# Mutations at the interface between a minibinder and a fungal WH2 domain-containing protein

The starting design was a 91-residue helical minibinder set against a WH2 domain-containing protein from Agaricomycetes, possibly a single domain of it. All structures and binding outcomes here are predictions from modeled interfaces, not measurements.

Target sequence: MPSKLAFLQALIIELGLYTSMPSLPNSLRAAKAVLKSQVFLNVRDYLAVRQQGVDALREVMHPSRSALMREIRGGKKAPRKTVKDRGLDVLLVTCYR

Starting design: SRAVREAFFAKHPFLRSLYEKYHGSKELKKLRKAYRKSGGDMLEVVAEFLDKNPNSKKAQQIALVFAAIRQIERRAAKLRAARGDDDDDDQ

Predicted structure:
Amino acid sequence: MPSKLAFLQALIIELGLYTSMPSLPNSLRAAKAVLKSQVFLNVRDYLAVRQQGVDALREVMHPSRSALMREIRGGKKAPRKTVKDRGLDVLLVTCYR
Amino acid sequence: SRAVREAFFAKHPFLRSLYEKYHGSKELKKLRKAYRKSGGDMLEVVAEFLDKNPNSKKAQQIALVFAAIRQIERRAAKLRAARGDDDDDDQ
């Protein structure tokens, strides 16, 4: 649990989200809420682009959850096992209400 | 990259305080080495480090410093590429 929070905080820093908030979220629930509410990023794109930096990551982000869901429904997605193995399941969207 | 670092930390004073505490530490040097060996996969390096040091507040703080350093260095590299605008960006 404690190391998972630091992992998500590091992800928040990597995605450049820290620049838009007064402090890092200090609980796992708060960190997940930030990522789920502010980041609409296909894990496949994250894995392809992550080494190029935050500006490249921002360029592949979607403006909304709906836009990301349309791309995933179109077939562009990382395998669920890969997502979970890398701890990136916080970025997954549900495809139903 | 000193100017880029100072600009970054002016906006993020908590991360500055952690950086000042841990820069030059053996743990950070180890993380930087692992980062180079991984081909630049910051989050995987952090994950492995945190797994090896569960429940260590020091390790958690160092992981955040490492993430900040990565952001600073990537921004510095981008600025060098844009400012130089030399042939290493040509298609």

Binder helices 4 and 5 lay against the target helix bearing Phe7, Ala10, Leu11, Ile13 and Glu14. Binder His12 and Leu15 met target Tyr18, while binder Asp41 and Lys78 formed salt bridges with target Arg50 and Asp55, respectively. Each variant was compared with the parent sequence, the best design at that point.

## Helix 4 and the segments before it

Asp41Leu + Leu43Tyr + Leu50Ser changed three contact residues. Asp41 had paired with target Arg50 and Arg86, Leu43 had covered target Phe7, Ala10 and Leu11, and Leu50 had met target Ser3, Ala6 and Phe7. The variant's predicted grip was far looser than before. It could not be placed reliably, so lost charge pairing, crowding by tyrosine and lost nonpolar contact all remained possible causes.

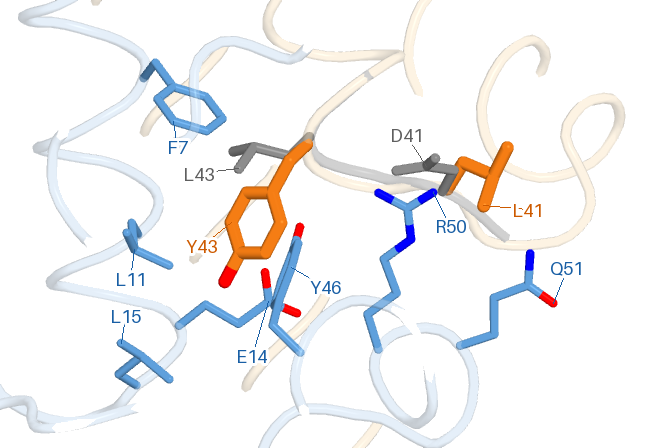
Leu43Tyr and Asp41Leu near target Phe7, Leu11 and Arg50, with old side chains gray, new ones orange and target residues blue. The close-ups each come from a single predicted structure, whose polar contacts are dashed; the text follows the consensus of the predictions, so the two can differ.

Arg32Lys altered a helix 3 residue with no lasting target contact. The binder bearing it was predicted to engage the target about as tightly as the parent sequence, which was retained. Lysine kept the charge and also stayed off the interface.

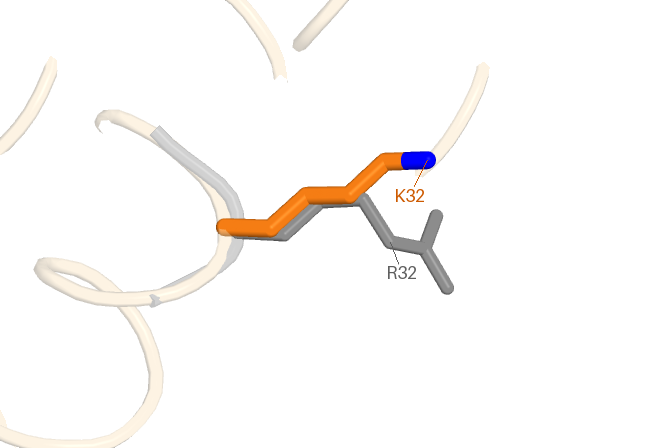
Arg32Lys, with no target residue close enough to draw.

Gly40Ser replaced a loop glycine that grazed target Gln51. Modeling indicated impaired binding. Serine brushed target Arg50 and Gln51, Phe14 gained target Leu24, and target Ala10 exchanged binder Leu43 for Leu64. These changes offered no clear explanation, although the loop may have needed glycine's flexibility.

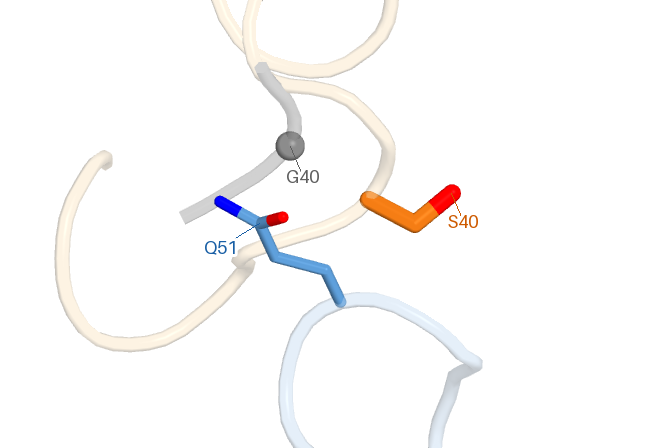
Gly40Ser beside target Gln51.

## Helix 5 and the surrounding contacts

In Phe14Arg + Val46Ile + Arg75Gln, Phe14 had grazed target Tyr18, Val46 had grazed target Ala10, and Arg75 had lacked a steady partner. The computed grip was scarcely tighter or looser than before, and the starting design was kept. Ile46 still only brushed target Ala10 and the other two made no lasting contact, suggesting that all three were peripheral in this pose.

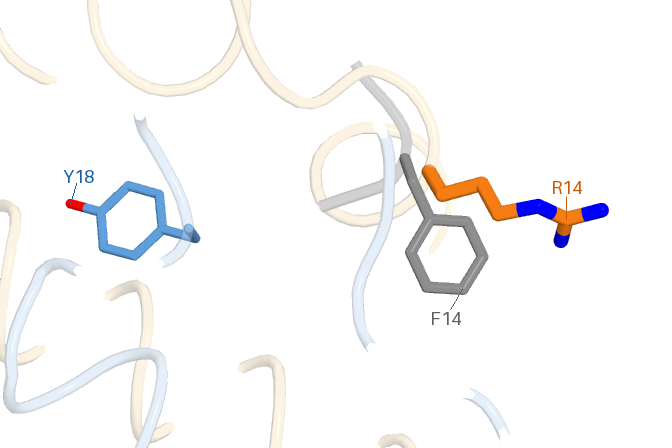
Phe14Arg near target Tyr18.

His12Trp + Leu50Gly + Gln71Arg replaced a histidine on target Tyr18 and Thr19, a leucine on target Ser3, Ala6 and Phe7, and a glutamine hydrogen-bonded to the backbone of target Ile13 and Glu14. This binder was predicted to engage the target more tightly, and it became the parent sequence.

The pose shifted. Trp12 rested on target Thr19, and Gly50 only grazed target Ala6. Arg71 lay against target Val54 and formed a salt bridge with target Asp55, despite the like charge of target Arg58 nearby. Binder Arg75 now paired with that aspartate too. The new charge pairing probably helped, though this variant alone could not separate the three mutations.

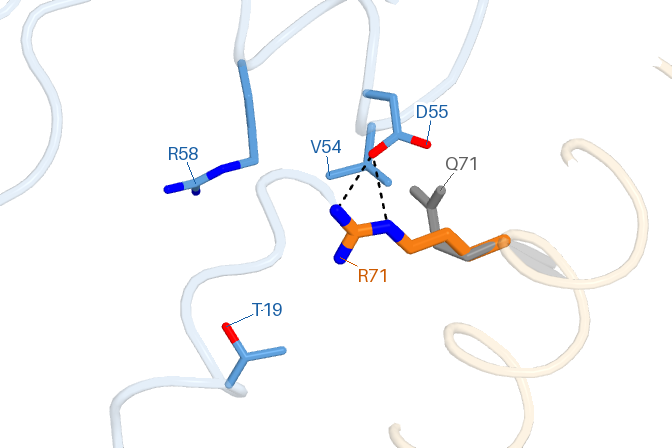
Gln71Arg with target Val54, Asp55 and Arg58, the old binder laid onto the new pose.

In Met42His + Gln60Lys + Ala68Met, Met42 had rested on target Glu14, Gln60 had touched target Leu24 and hydrogen-bonded to target Asn26, and Ala68 had grazed target Tyr18. Modeling indicated severely impaired binding. No dependable pose emerged, leaving the cause unresolved.

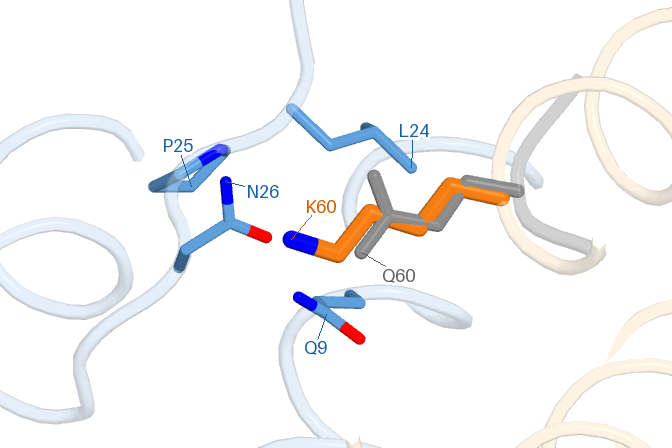
Gln60Lys near target Leu24 and Asn26, the variant laid onto the earlier pose.

Ala68Val + Arg74Lys + Arg75Gln changed the alanine near target Tyr18, the arginine on target Gln52 and Gly53, and an arginine paired with target Asp55. The predicted grip was much looser. In a shifted pose, Val68 brushed target Ile13, Lys74 reached target Glu14 and the backbone of target Arg50, and Gln75 had no steady partner. Lysine's new salt bridge apparently could not offset the lost arginine contacts.

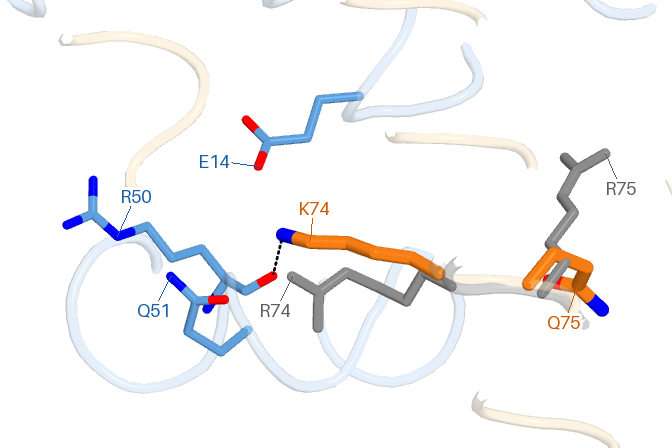
Arg74Lys and Arg75Gln with target Glu14, Arg50 and Gln51, the old binder laid onto the new pose.

## Individual side chains of helices 4 and 5

Met42Gly removed the side chain lying against target Glu14. This binder was expected to engage the target far less tightly than the parent sequence. Glycine hardly reached the glutamate and the binder adopted a different pose, suggesting that methionine's long side chain had helped seat helix 4. Glycine may also have weakened the helix itself.

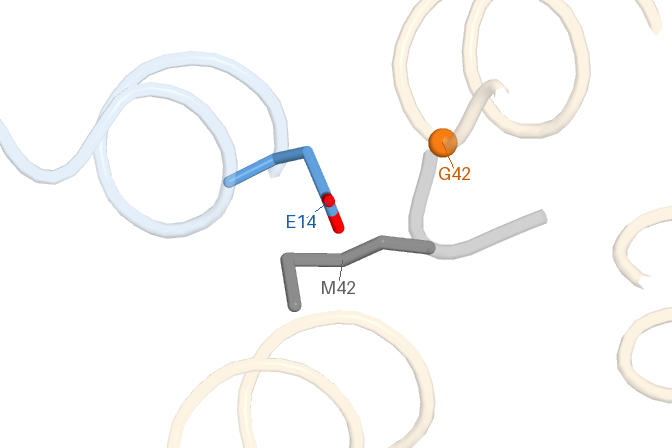
Met42Gly beside target Glu14.

Leu43Met exchanged the residue covering target Phe7, Ala10 and Leu11. Modeled binding was greatly impaired. Methionine kept those partners and added target Glu14, but the pose shifted, with Trp12 and Phe14 leaving target Thr19 and Leu15 leaving target Tyr18. The site probably depended on leucine's branched shape as well as its hydrophobicity.

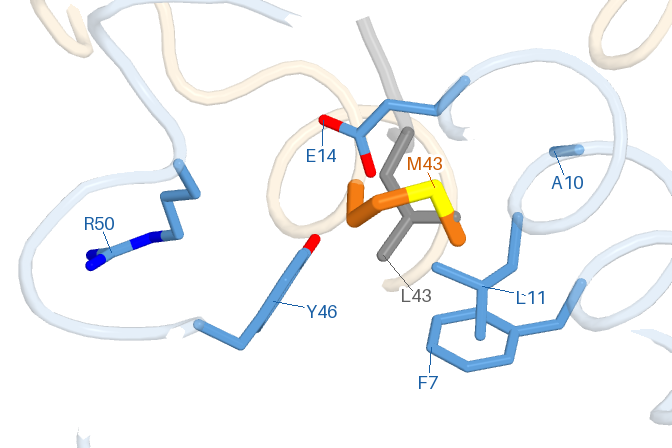
Leu43Met among target Phe7, Ala10, Leu11 and Glu14.

Arg75Gln, now made alone, replaced a salt-bridge partner of target Asp55. The variant's computed grip was far looser. The shorter, neutral glutamine found no steady contact, and hydrogen bonds from Asp51 to target Ser3 and from Gln60 to target Asn26 also disappeared. The mutation had been tolerated in a combination made from the starting design, probably because Arg75 then had no salt bridge to lose.

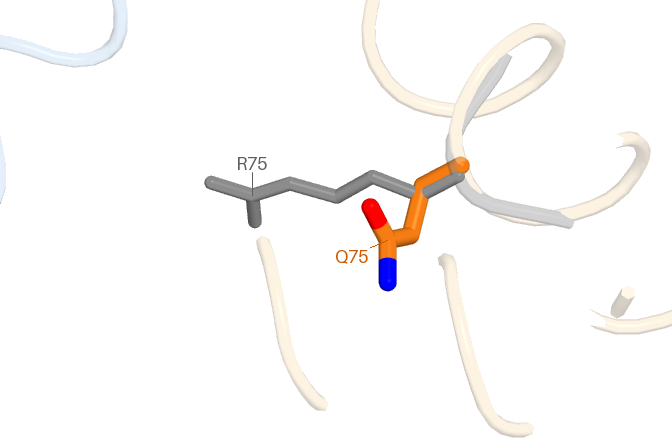
Arg75Gln, the old binder laid onto the new pose, with no target residue close enough to draw.

Val46Tyr enlarged a residue that sat against target Ala10. The binder bearing it was predicted to hold the target much less tightly. Tyrosine contacted target Phe7, Ala10 and Glu14 and hydrogen-bonded to the glutamate, but in a different pose. The ring was probably too bulky for the previous fit of helix 4.

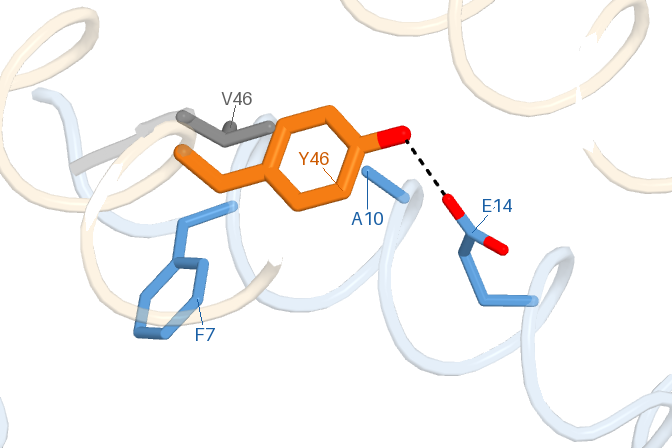
Val46Tyr with target Phe7, Ala10 and Glu14, the old binder laid onto the new pose.

Arg71Gln reverted the residue that met target Val54 and Asp55. Modeling indicated sharply impaired binding. Glutamine returned to target Ile13 and Glu14, and the pose shifted, separating Trp12 and Phe14 from target Thr19. This isolated Arg71 as important to the parent sequence, probably because its length and charge let it reach target Asp55.

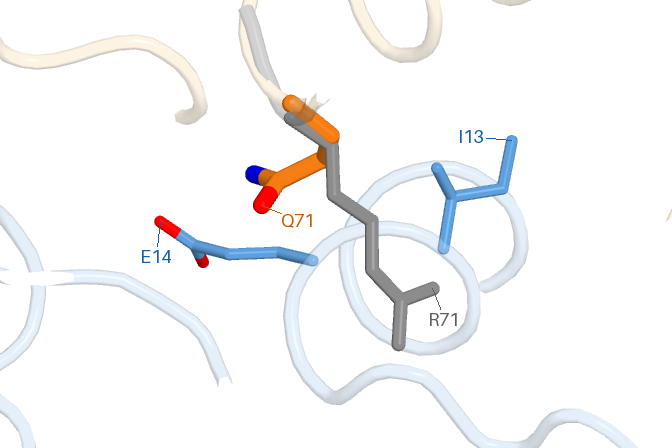
Arg71Gln with target Ile13 and Glu14, the old binder laid onto the new pose.

Arg74Asn shortened the side chain lying along target Gln52 and Gly53. The expected grip was far looser than before. Asparagine made no lasting contact and the pose shifted, although Asp41 gained a salt bridge with target Arg86. Arginine's reach had probably steadied this end of helix 5.

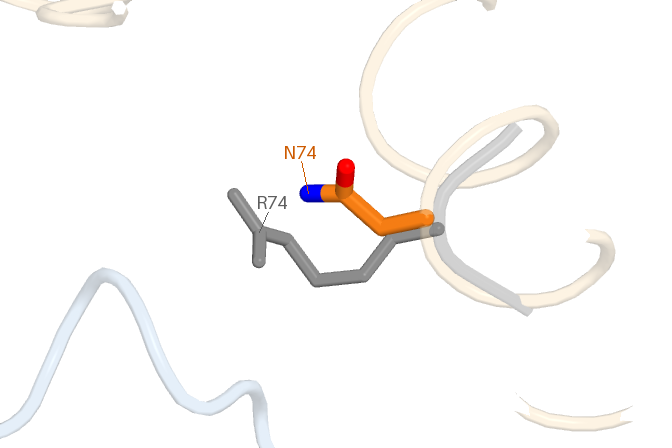
Arg74Asn, the old binder laid onto the new pose, with no target residue close enough to draw.

Leu64Gln placed a polar side chain where leucine had touched target Ile13 and Tyr18. This binder was predicted to engage the target more tightly and became the parent sequence. Glutamine stayed on target Tyr18 and hydrogen-bonded to the backbone of target Pro22. Phe14 also reached that proline, and Trp12 gained a hydrogen bond to the backbone of target Thr19. An amide likely suited this spot because it could donate a hydrogen bond to the loop backbone, which leucine's side chain could not.

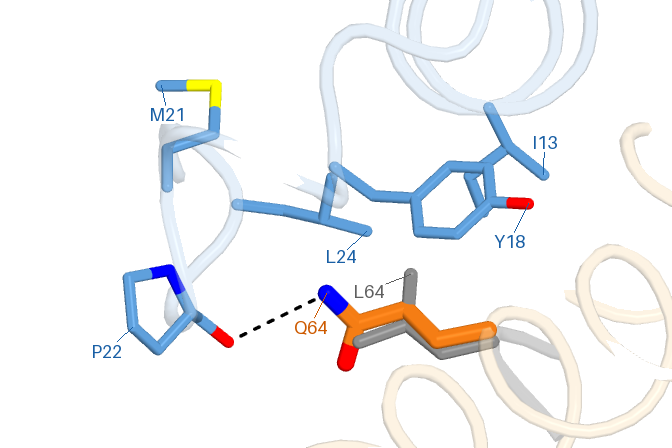
Leu64Gln among target Ile13, Tyr18 and Pro22.

## The rim and center of the interface

Trp12His + Gln64Leu + Ala67Ile replaced the residues bonded to the backbone of target Thr19 and Pro22, along with an alanine on target Tyr18. Modeled binding was heavily impaired. His12 had no steady contact, while Leu64 and Ile67 both settled on target Ile13. The added nonpolar contact apparently did not replace the backbone hydrogen bonds, though each mutation's share was unknown.

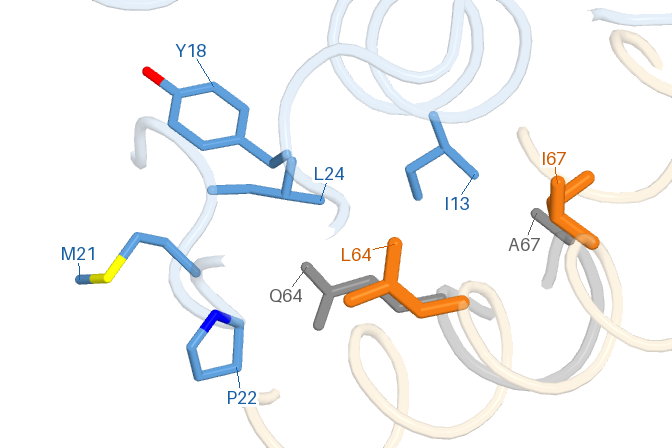
Gln64Leu and Ala67Ile near target Ile13, Tyr18 and Pro22.

In Asp41Ala + Leu43Glu + Asp51Tyr, Asp41 had paired with target Arg50, Leu43 had covered target Phe7, Ala10 and Leu11, and Asp51 had met target Pro2 and the backbone of target Ser3. The predicted grip was far looser. No reliable placement was found, but a charge on the hydrophobic patch and the loss of polar contacts were plausible causes.

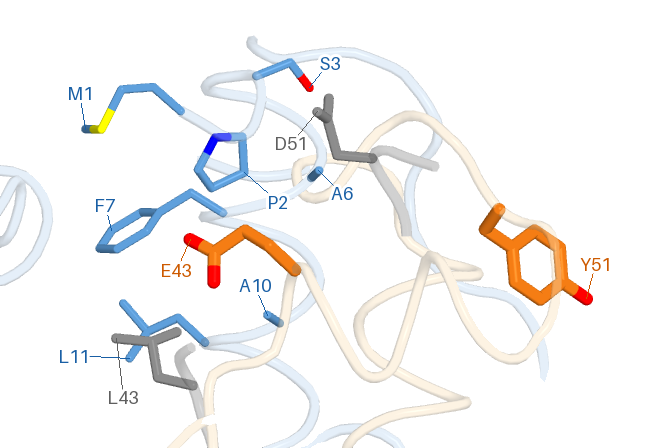
Leu43Glu and Asp51Tyr near target Pro2, Ser3, Phe7 and Leu11, the variant laid onto the earlier pose.

Asp41Gln + Met42His + Gln64Asp changed the partners of target Arg50, of target Glu14, and of target Tyr18 and Pro22, respectively. This binder was expected to engage the target far less tightly than the parent sequence. Its pose was too uncertain to show why, although a charged aspartate could not have donated glutamine's hydrogen bond.

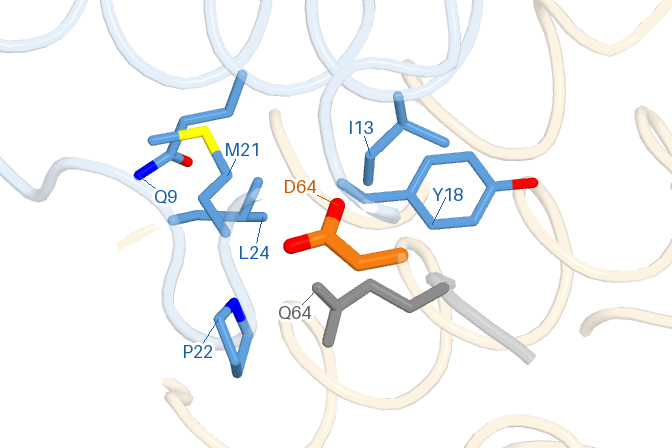
Gln64Asp near target Tyr18 and Pro22, the variant laid onto the earlier pose.

## The whole interface

The best design carried His12Trp + Leu50Gly + Leu64Gln + Gln71Arg. It had a confidently modeled interface and was predicted to bind far better than the starting design.

Final design: SRAVREAFFAKWPFLRSLYEKYHGSKELKKLRKAYRKSGGDMLEVVAEFGDKNPNSKKAQQIAQVFAAIRRIERRAAKLRAARGDDDDDDQ

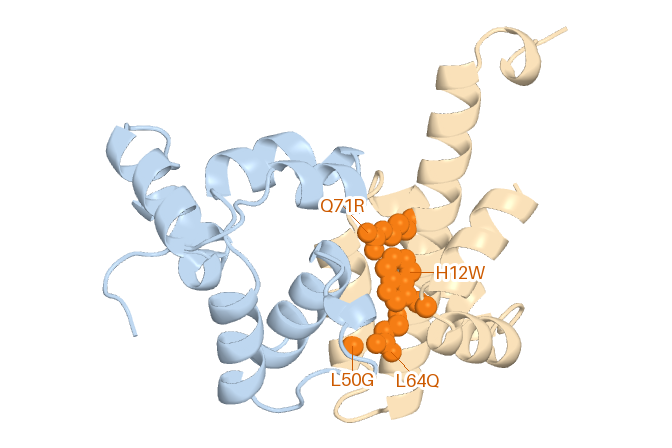
The final complex, with the target pale blue, the binder pale orange and side chains that differ from the start as orange spheres.

The predictions favored a closely fitted nonpolar face on helix 4, with Leu43 on target Phe7, Ala10 and Leu11, a compact Val46 on target Ala10, and a long Met42 against target Glu14. On helix 5 they favored arginines at 71 and 75 paired with target Asp55, and another at 74 along target Gln52 and Gly53. At the rim they favored a hydrogen-bond donor, Gln64, facing the backbone of target Pro22. Trp12, Asp41 and Gly50 belonged to the best design but were never tested alone.

The models disfavored removing the side chain at 42, reshaping it at 43, placing a large ring at 46, replacing the three arginines with shorter neutral residues and, in the starting design, putting serine at 40. Extra local contacts did not improve predicted binding when they came at the expense of this overall fit.